How can a binder grip an exposed stretch of β-sheet and loops where greasy side chains lie among hydroxyl groups, backbone atoms and charges of both signs? That is the problem this site on ApaG, from Shewanella pealeana, poses for a nanobody. All structures and outcomes here are computed, and binding has not been measured.

The target sequence: MNQLAASVSVDVQTAYIETQSSPDEDKYLFSYTITISNLSNEAITLKSRHWCITDADGRKSEVHGTGVVGETPTIKPNSSYEYTSGTVLETPLGVMEGSYTMVDSDGNEFEAPISAFRLSIPGLLH

The starting nanobody: QVQLVESGGGVVQPGRSLRLSCAASGFTSGLIWEGWYRQAPGKQRELVAYILIDLDPPRYADSVKGRFTISRDNSKNTMYLQMNSLKPEDTAVYYCARLSAIADENLYWGQGTQVTVSS

Predicted starting complex, target first:
Amino acid sequence: MNQLAASVSVDVQTAYIETQSSPDEDKYLFSYTITISNLSNEAITLKSRHWCITDADGRKSEVHGTGVVGETPTIKPNSSYEYTSGTVLETPLGVMEGSYTMVDSDGNEFEAPISAFRLSIPGLLH
Amino acid sequence: QVQLVESGGGVVQPGRSLRLSCAASGFTSGLIWEGWYRQAPGKQRELVAYILIDLDPPRYADSVKGRFTISRDNSKNTMYLQMNSLKPEDTAVYYCARLSAIADENLYWGQGTQVTVSS
């Protein structure tokens, strides 16, 4: 793992969006709130994201995109950036994981991994 | 056809208020993530405020907290940005945006409305 990547912490909180979901149509909506903390002594800039999403039937989807929520934030040393976004699954359970491509203060790219996290309707998993 | 149409921009003096509107049509997604962005000349577009319909409270950029309020009228499928205590630094083209509803954070964008704050 790149030393700078080890200084980037990615915390995720998820929620099921019942009011916009339609289980009868196999449509399960989730939000994820992500806090990216820069524990290093230099500024880093989020350039792009990569998501791998696996549903309960084992179907995989990949997402690549510039920035997050229309932004390419620069995170100062010892500071955090927080955003909320969402996704839809065809099953009541799934897993998301991926990475952010970051740029350090010298313009060098590195990857900050996003540990796998579950998306699940309430009461399905313990 | 998906469409976002902004209105309510204009020229105002510092300290005054404006209310922006964003009317949405043609969207079939159930996820409603909508936001306001602004772009000043020569600068990158920045997120000003956003709302996810089940997220309470809305989120704001630090530079506008306490001065701007985002809201939504679901019956009109219209989002608003109330901008109080406007400053020259708020001068920008303001865009509304909405997520495409999949973990694809591609945004549908409006055409933009100009806000100019000057004496």

Numbering runs sequentially along each chain, without an antibody scheme. Substitutions, and the residues they remove or introduce, always belong to the nanobody.

## Candidate 1

What follows from p.Leu31Ser, p.Ile53Leu and p.Arg59Gln, when Leu31 rests on target Leu29 and Gly86, Ile53 meets target Gln20, and Arg59 pairs with target Glu82?

Predicted affinity is far lower than the starting design's, with no reliable pose. Losing both nonpolar contact and a salt bridge may be responsible.

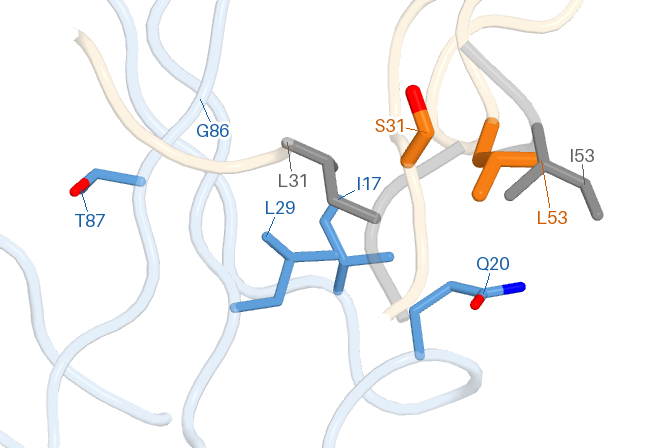
Substitutions p.Leu31Ser and p.Ile53Leu, with old side chains gray, new ones orange, and target residues including Gln20 and Leu29 blue. In every panel, a dashed line is a polar contact in that particular model; the text goes by what most predictions agree on, which may be fewer bonds.

## Candidate 2

What if p.Leu31Ser instead accompanies p.Ile32Tyr and p.Ala103Tyr? Ile32's backbone hydrogen-bonds to target Gln20, and Ala103 touches target Thr87.

This candidate ranks far lower and cannot be placed confidently. The bulky tyrosines may be hard to accommodate, though the serine is also suspect.

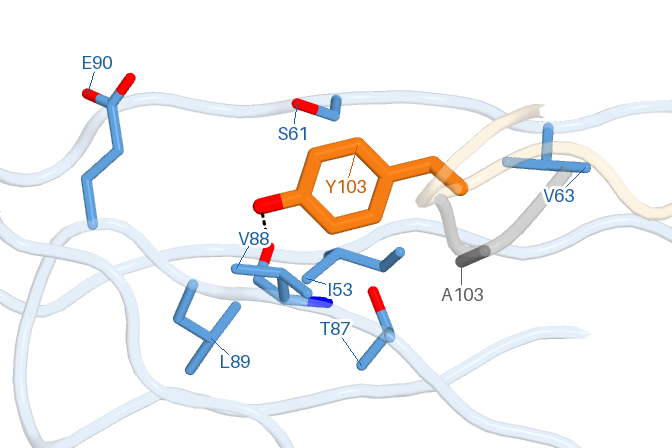
Substitution p.Ala103Tyr near target Val63, Thr87 and Val88.

## Candidate 3

How do p.Arg59Lys, at the bridge to target Glu82, and p.Leu99Ser, where leucine grazes target Ser85, fare?

They are predicted to impair binding, and the pose is uncertain. Lysine keeps the charge but may lack arginine's reach; the serine could also contribute.

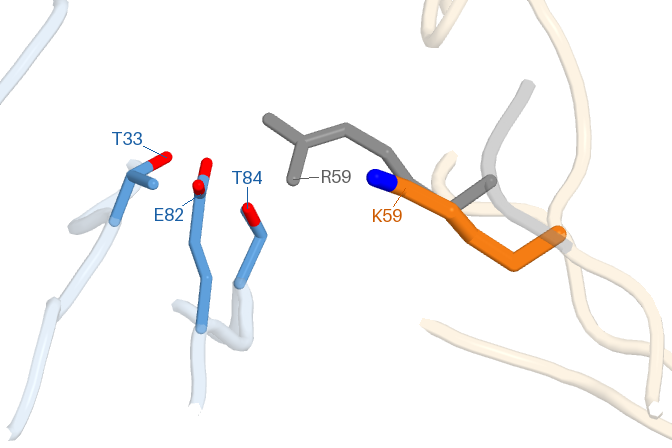
Substitution p.Arg59Lys near target Thr33, Glu82 and Thr84.

## Candidate 4

Leu31 lies against target Leu29 and Gly86, while Ala101 has no regular partner. What do p.Leu31Ile and p.Ala101Gly do?

Predicted affinity is higher, making this the current lead. Ile31's backbone bonds to target Gln20, and Gly101 skims target Gly86 through Val88. Binder Ala103 gains target Trp51 and Val63, although binder Glu105 loses its bridge to target Arg49. Glycine's flexibility may let CDR3 resettle, but neither substitution is tested alone.

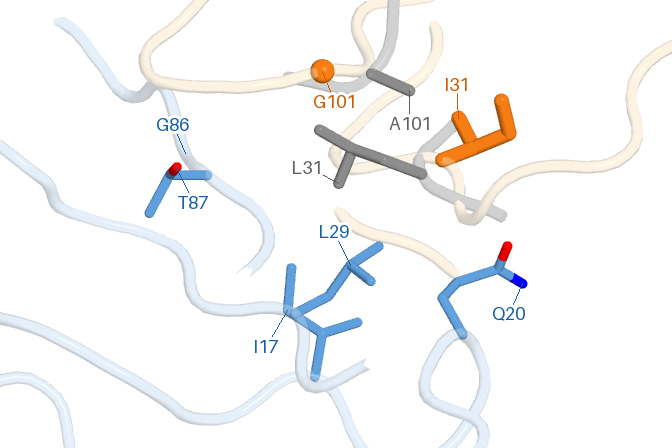
Substitutions p.Leu31Ile and p.Ala101Gly near target Gln20, Leu29 and Gly86.

## Candidate 5

Ile32 now sits against target Ile17, Gly86 and Thr87, and Arg59 still pairs with target Glu82. What about p.Ile32Val with p.Arg59Leu?

The pair ranks lower than the current lead. Val32 contacts target Leu29, and Leu59 merely brushes target Thr84. The missing salt bridge is a plausible cost.

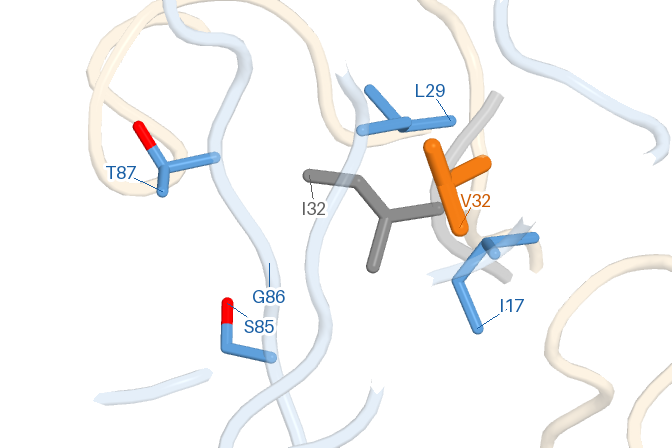
Substitution p.Ile32Val near target Ile17, Leu29 and Gly86.

## Candidate 6

What comes of p.Gly30Phe, p.Ile31Val and p.Leu52Val? Gly30 grazes target Gln20 and Leu29, Ile31's backbone bonds to that glutamine, and Leu52 touches target Ser31 and Thr84.

Predicted affinity is about the same, so the current lead stays. Phe30 takes over the backbone bond to target Gln20, which Val31 only brushes, and Val52 keeps target Thr84. Gains may offset losses, which include binder Trp33's bond to that threonine's backbone.

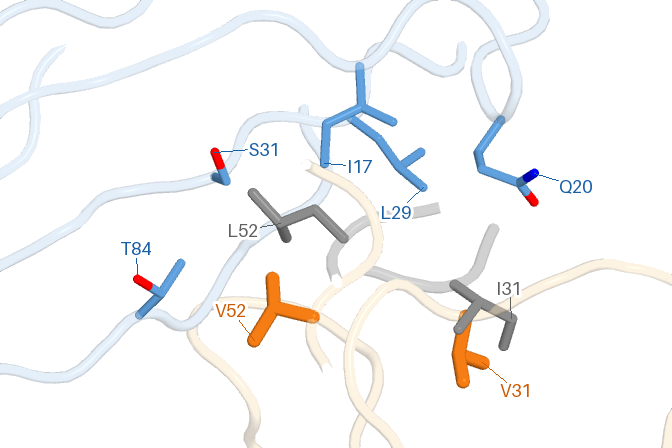
Substitutions p.Leu52Val and p.Ile31Val near target Gln20, Ser31 and Thr84.

## Candidate 7

How do p.Ile31Asn and p.Ile32Asn affect a loop whose isoleucines engage target Gln20, Ile17, Gly86 and Thr87?

They are predicted to impair binding. Asn31 hardly reaches target Gln20, Asn32 meets target Leu29, and binder Arg59 loses its salt bridge. Polar amides probably suit this partly greasy patch less well.

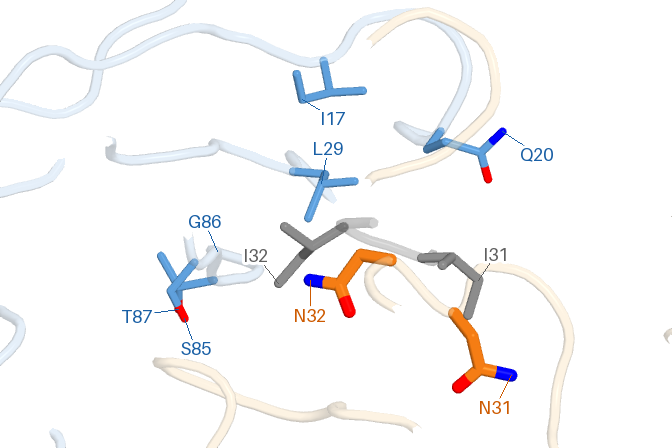
Substitutions p.Ile32Asn and p.Ile31Asn near target Ile17, Gln20 and Leu29.

## Candidate 8

Gly30 skims target Gln20 and Leu29, and Gly101 skims target Gly86 through Val88. What happens with p.Gly30Val and p.Gly101Gln?

The candidate ranks lower, without a dependable pose. Because position 30 tolerates phenylalanine, valine's branching or lost flexibility at 101 seems likelier than simple crowding at 30.

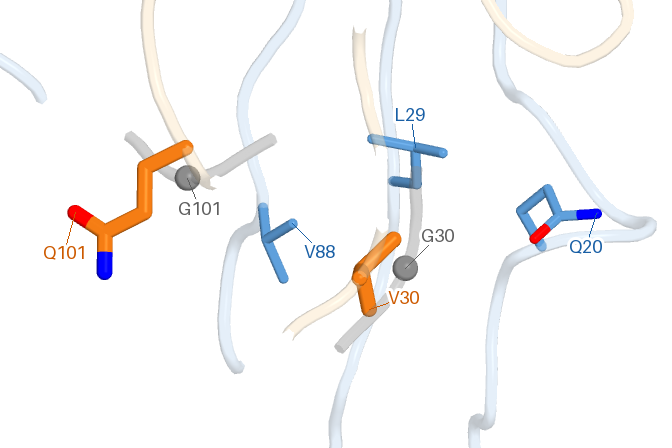
Substitutions p.Gly30Val and p.Gly101Gln near target Gln20, Leu29 and Val88.

## Candidate 9

What about p.Arg59Asn with p.Ala103Thr? Arg59 bridges to target Glu82; Ala103 touches target Trp51 and Val63, and its backbone bonds to target Gly86 and Thr87.

Predicted affinity is far lower, and no trustworthy pose emerges. Asparagine cannot supply the charge, and threonine may disturb a close fit.

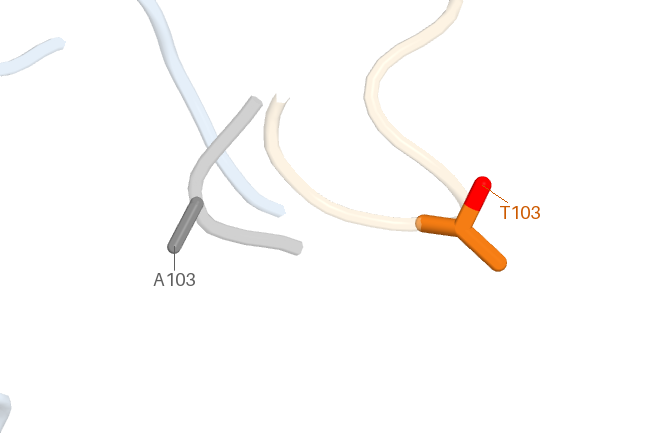
Substitution p.Ala103Thr, with the old binder overlaid on the new pose and no target residue close enough to draw.

## Candidate 10

Pro57 has no lasting target contact, while Ala103 holds the partners just described. How do p.Pro57Lys and p.Ala103Asp fare?

They are predicted to improve binding greatly, and both enter the current lead. Neither new residue steadily touches ApaG. The pose shifts, with binder Ile32, Trp33 and Ile102 gaining contact with target Leu29, Thr84 and Val88, respectively. The benefit may be indirect, since local contacts do not explain it.

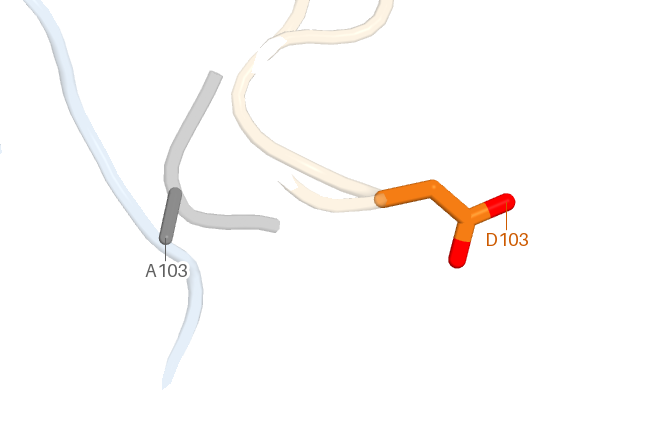
Substitution p.Ala103Asp, with the old binder overlaid on the new pose and no target residue within drawing range.

## Candidate 11

Gly30's backbone now bonds to target Gln20, and Glu34 lacks a steady partner. What follows from p.Gly30Phe and p.Glu34Met?

The ranking is essentially unchanged, and neither is kept. Phe30 lies against target Gln20, Leu29 and Val88, while Met34 stays unengaged. Binder Asp54 loses its bonds to target Glu18 and Thr19, perhaps cancelling the gain.

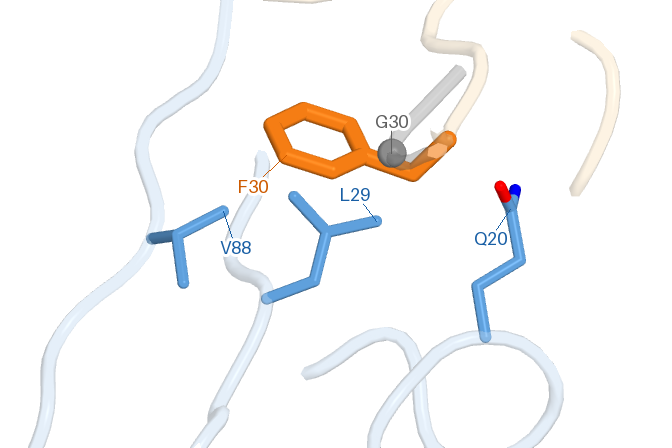
Substitution p.Gly30Phe near target Gln20, Leu29 and Val88.

## Candidate 12

What do p.Ile31Phe and p.Trp33Leu do, given that Ile31's backbone bonds to target Gln20, and Trp33 covers target Val69 and Thr84 while bonding to the latter's backbone?

They probably impair predicted binding. In a shifted pose, Phe31 keeps its backbone bond, but Leu33 only grazes target Thr84 and Ser85. Leucine lacks tryptophan's broad ring and NH donor, which may explain the result.

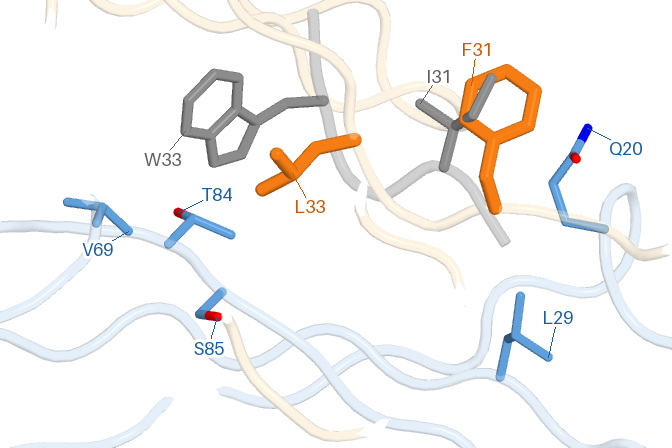
Substitutions p.Ile31Phe and p.Trp33Leu near target Gln20, Val69 and Thr84.

## Candidate 13

What if p.Trp33Asn replaces that same ring, alongside p.Asp54Ile and p.Ile102Val? Asp54 touches target Ile17 and hydrogen-bonds to target Thr19 and the Glu18 backbone; Ile102 meets target Val88.

Predicted affinity is lower. The pose differs: Asn33 scarcely reaches target Val69 and Thr84, Ile54 meets target Gln20, and Val102 meets target Val63. Losing the ring and aspartate's bonds may unseat the nanobody.

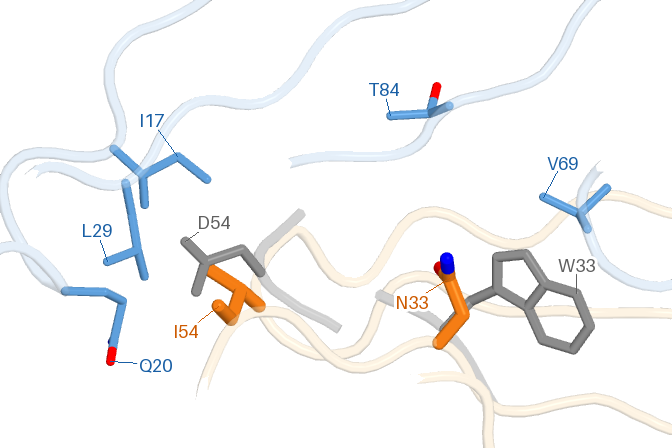
Substitutions p.Asp54Ile and p.Trp33Asn near target Gln20, Val69 and Thr84, with the old binder overlaid on the new pose.

## Candidate 14

Asp54 engages target Ile17 through Thr19, whereas Pro58 has no regular partner. How does p.Asp54Ser fare with p.Pro58Thr?

This combination ranks lower. Ser54 retains target Ile17 and Thr19 but loses the Glu18 backbone bond, and Thr58 remains unengaged. Serine may be an incomplete stand-in for a carboxylate, although CDR3 contacts also rearrange.

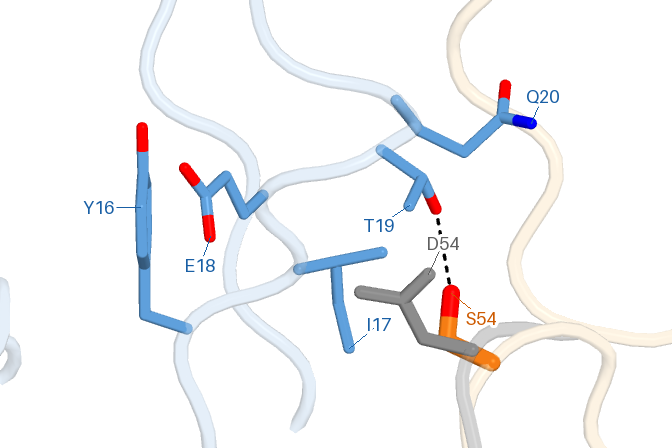
Substitution p.Asp54Ser near target Ile17, Glu18 and Thr19.

## Candidate 15

Binder Asp104 and Glu105 both form salt bridges with target Arg49. Asp104 also touches target Val63, and Glu105 bonds to target Ser85 and the Val69 backbone. What comes of p.Asp104Leu and p.Glu105Gln?

Predicted affinity is much lower. Leu104 keeps target Val63, and Gln105 hydrogen-bonds to target Tyr32 and Arg49. Neutral contacts apparently cannot replace the charge pairing.

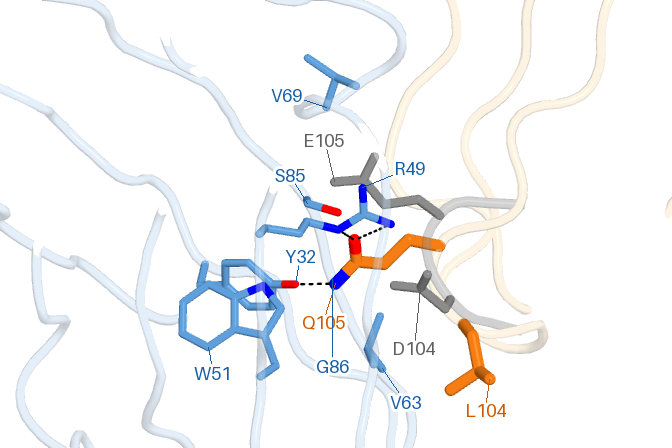
Substitutions p.Glu105Gln and p.Asp104Leu near target Tyr32, Arg49 and Val63.

## Candidate 16

What happens when p.Asp54Gly and p.Asp104Gly replace the aspartates facing target Thr19 and Arg49, respectively?

The change is predicted to impair binding. In a different pose, Gly54 just brushes target Gln20, and Gly104 target Arg49 and Ser85. Either carboxylate, or both, may help fix the orientation.

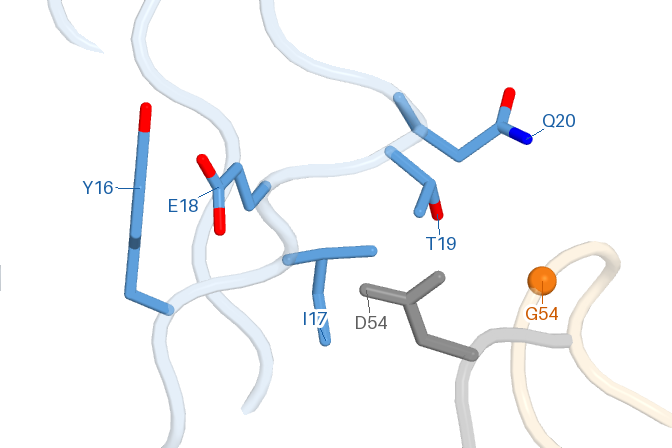
Substitution p.Asp54Gly near target Glu18, Thr19 and Gln20.

## Candidate 17

With Asp54 bonded to target Glu18 and Thr19, and Arg59 paired with target Glu82, how do p.Asp54Tyr and p.Arg59Asn compare?

They rank far lower than the current lead. Tyr54 touches target Ile17 and bonds to target Ser31, while Asn59 finds no steady partner. The ring's contacts seem insufficient to repay the lost polar interactions.

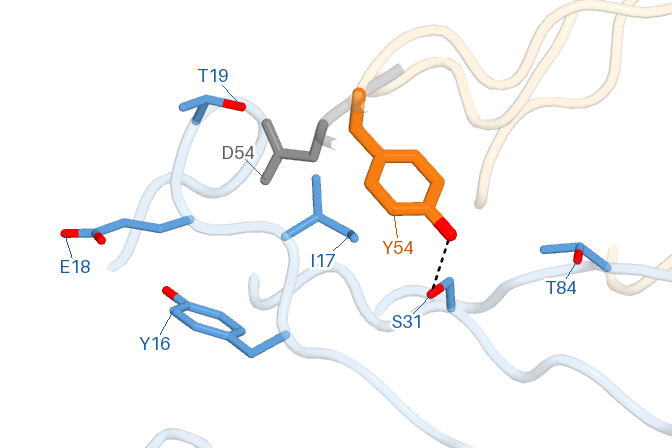
Substitution p.Asp54Tyr near target Ile17, Thr19 and Ser31.

## Candidate 18

What about p.Ser29Lys, p.Gly30Phe and p.Leu52Pro? Ser29 grazes target Gln20, Gly30's backbone bonds to it, and Leu52 rests on target Thr84.

Together they are predicted to improve binding and become the current lead. Phe30 keeps the backbone bond and adds target Lys27, Leu29 and Val88. Lys29 still only grazes the glutamine and Pro52 disengages, while binder Tyr50 gains a bond to target Thr84's backbone. The ring's packing may help, but earlier Phe30 candidates rank level with their leads, so context probably matters.

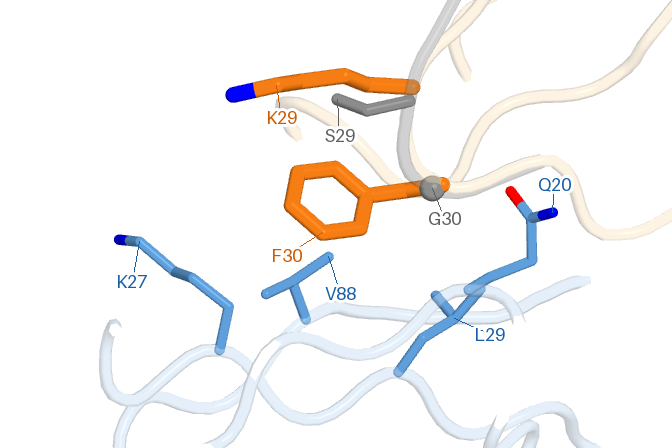
Substitutions p.Gly30Phe and p.Ser29Lys near target Gln20, Lys27, Leu29 and Val88.

## Candidate 19

Pro52 and Ser100 lack steady partners, while Asp54 holds target Ile17 through Thr19. What follows from p.Pro52Val, p.Asp54Gly and p.Ser100Val?

Predicted affinity is lower. Val52 touches target Thr84, but Gly54 and Val100 make no lasting contact, and binder Tyr50 loses its bond to the target backbone. The missing hydrogen bonds are a likely cause.

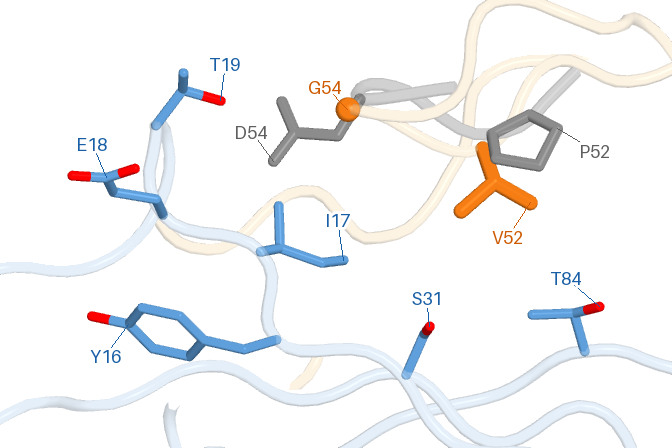
Substitutions p.Asp54Gly and p.Pro52Val near target Glu18, Thr19 and Thr84.

## What the predictions favor

Candidate 18 is the best overall and ranks far higher than the start. It carries p.Ser29Lys, p.Gly30Phe, p.Leu31Ile, p.Leu52Pro, p.Pro57Lys, p.Ala101Gly and p.Ala103Asp, and its interface is modelled with confidence.

The final sequence: QVQLVESGGGVVQPGRSLRLSCAASGFTKFIIWEGWYRQAPGKQRELVAYIPIDLDKPRYADSVKGRFTISRDNSKNTMYLQMNSLKPEDTAVYYCARLSGIDDENLYWGQGTQVTVSS

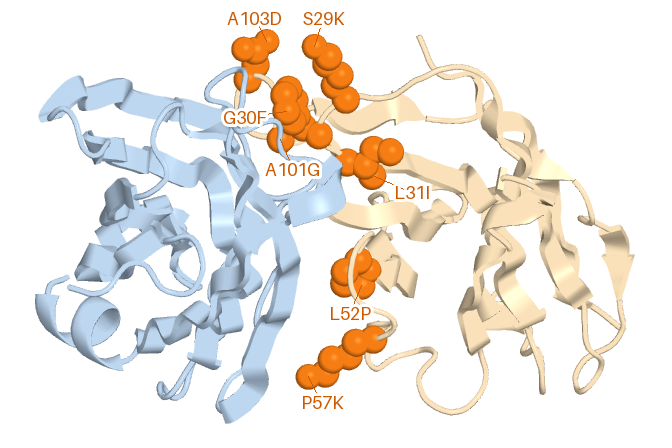
The final complex, with the target pale blue, the binder pale orange, and side chains that differ from the start as orange spheres.

The predictions favor nonpolar packing held in place by specific polar partners. On the binder, that means acidic residues at 104 and 105 facing target Arg49, arginine at 59 facing target Glu82, and aspartate at 54 bonding to target Thr19 and the Glu18 backbone. Binder Trp33 and Tyr50 supply both rings and hydrogen bonds around target Thr84, while framework Tyr37, Gln44 and Leu47 hold the target loop from Val69 to Thr72.

Hydrophobic side chains are favored at binder positions 30 to 32, where the backbone reaches target Gln20 and, in a suitable context, Phe30 covers target Leu29 and Val88. Since substitutions always come in groups, individual roles remain inferences. The patterns to avoid are neutralizing the salt bridges, replacing binder Asp54 or Arg59, making positions 31 and 32 polar, and probably shrinking binder Trp33.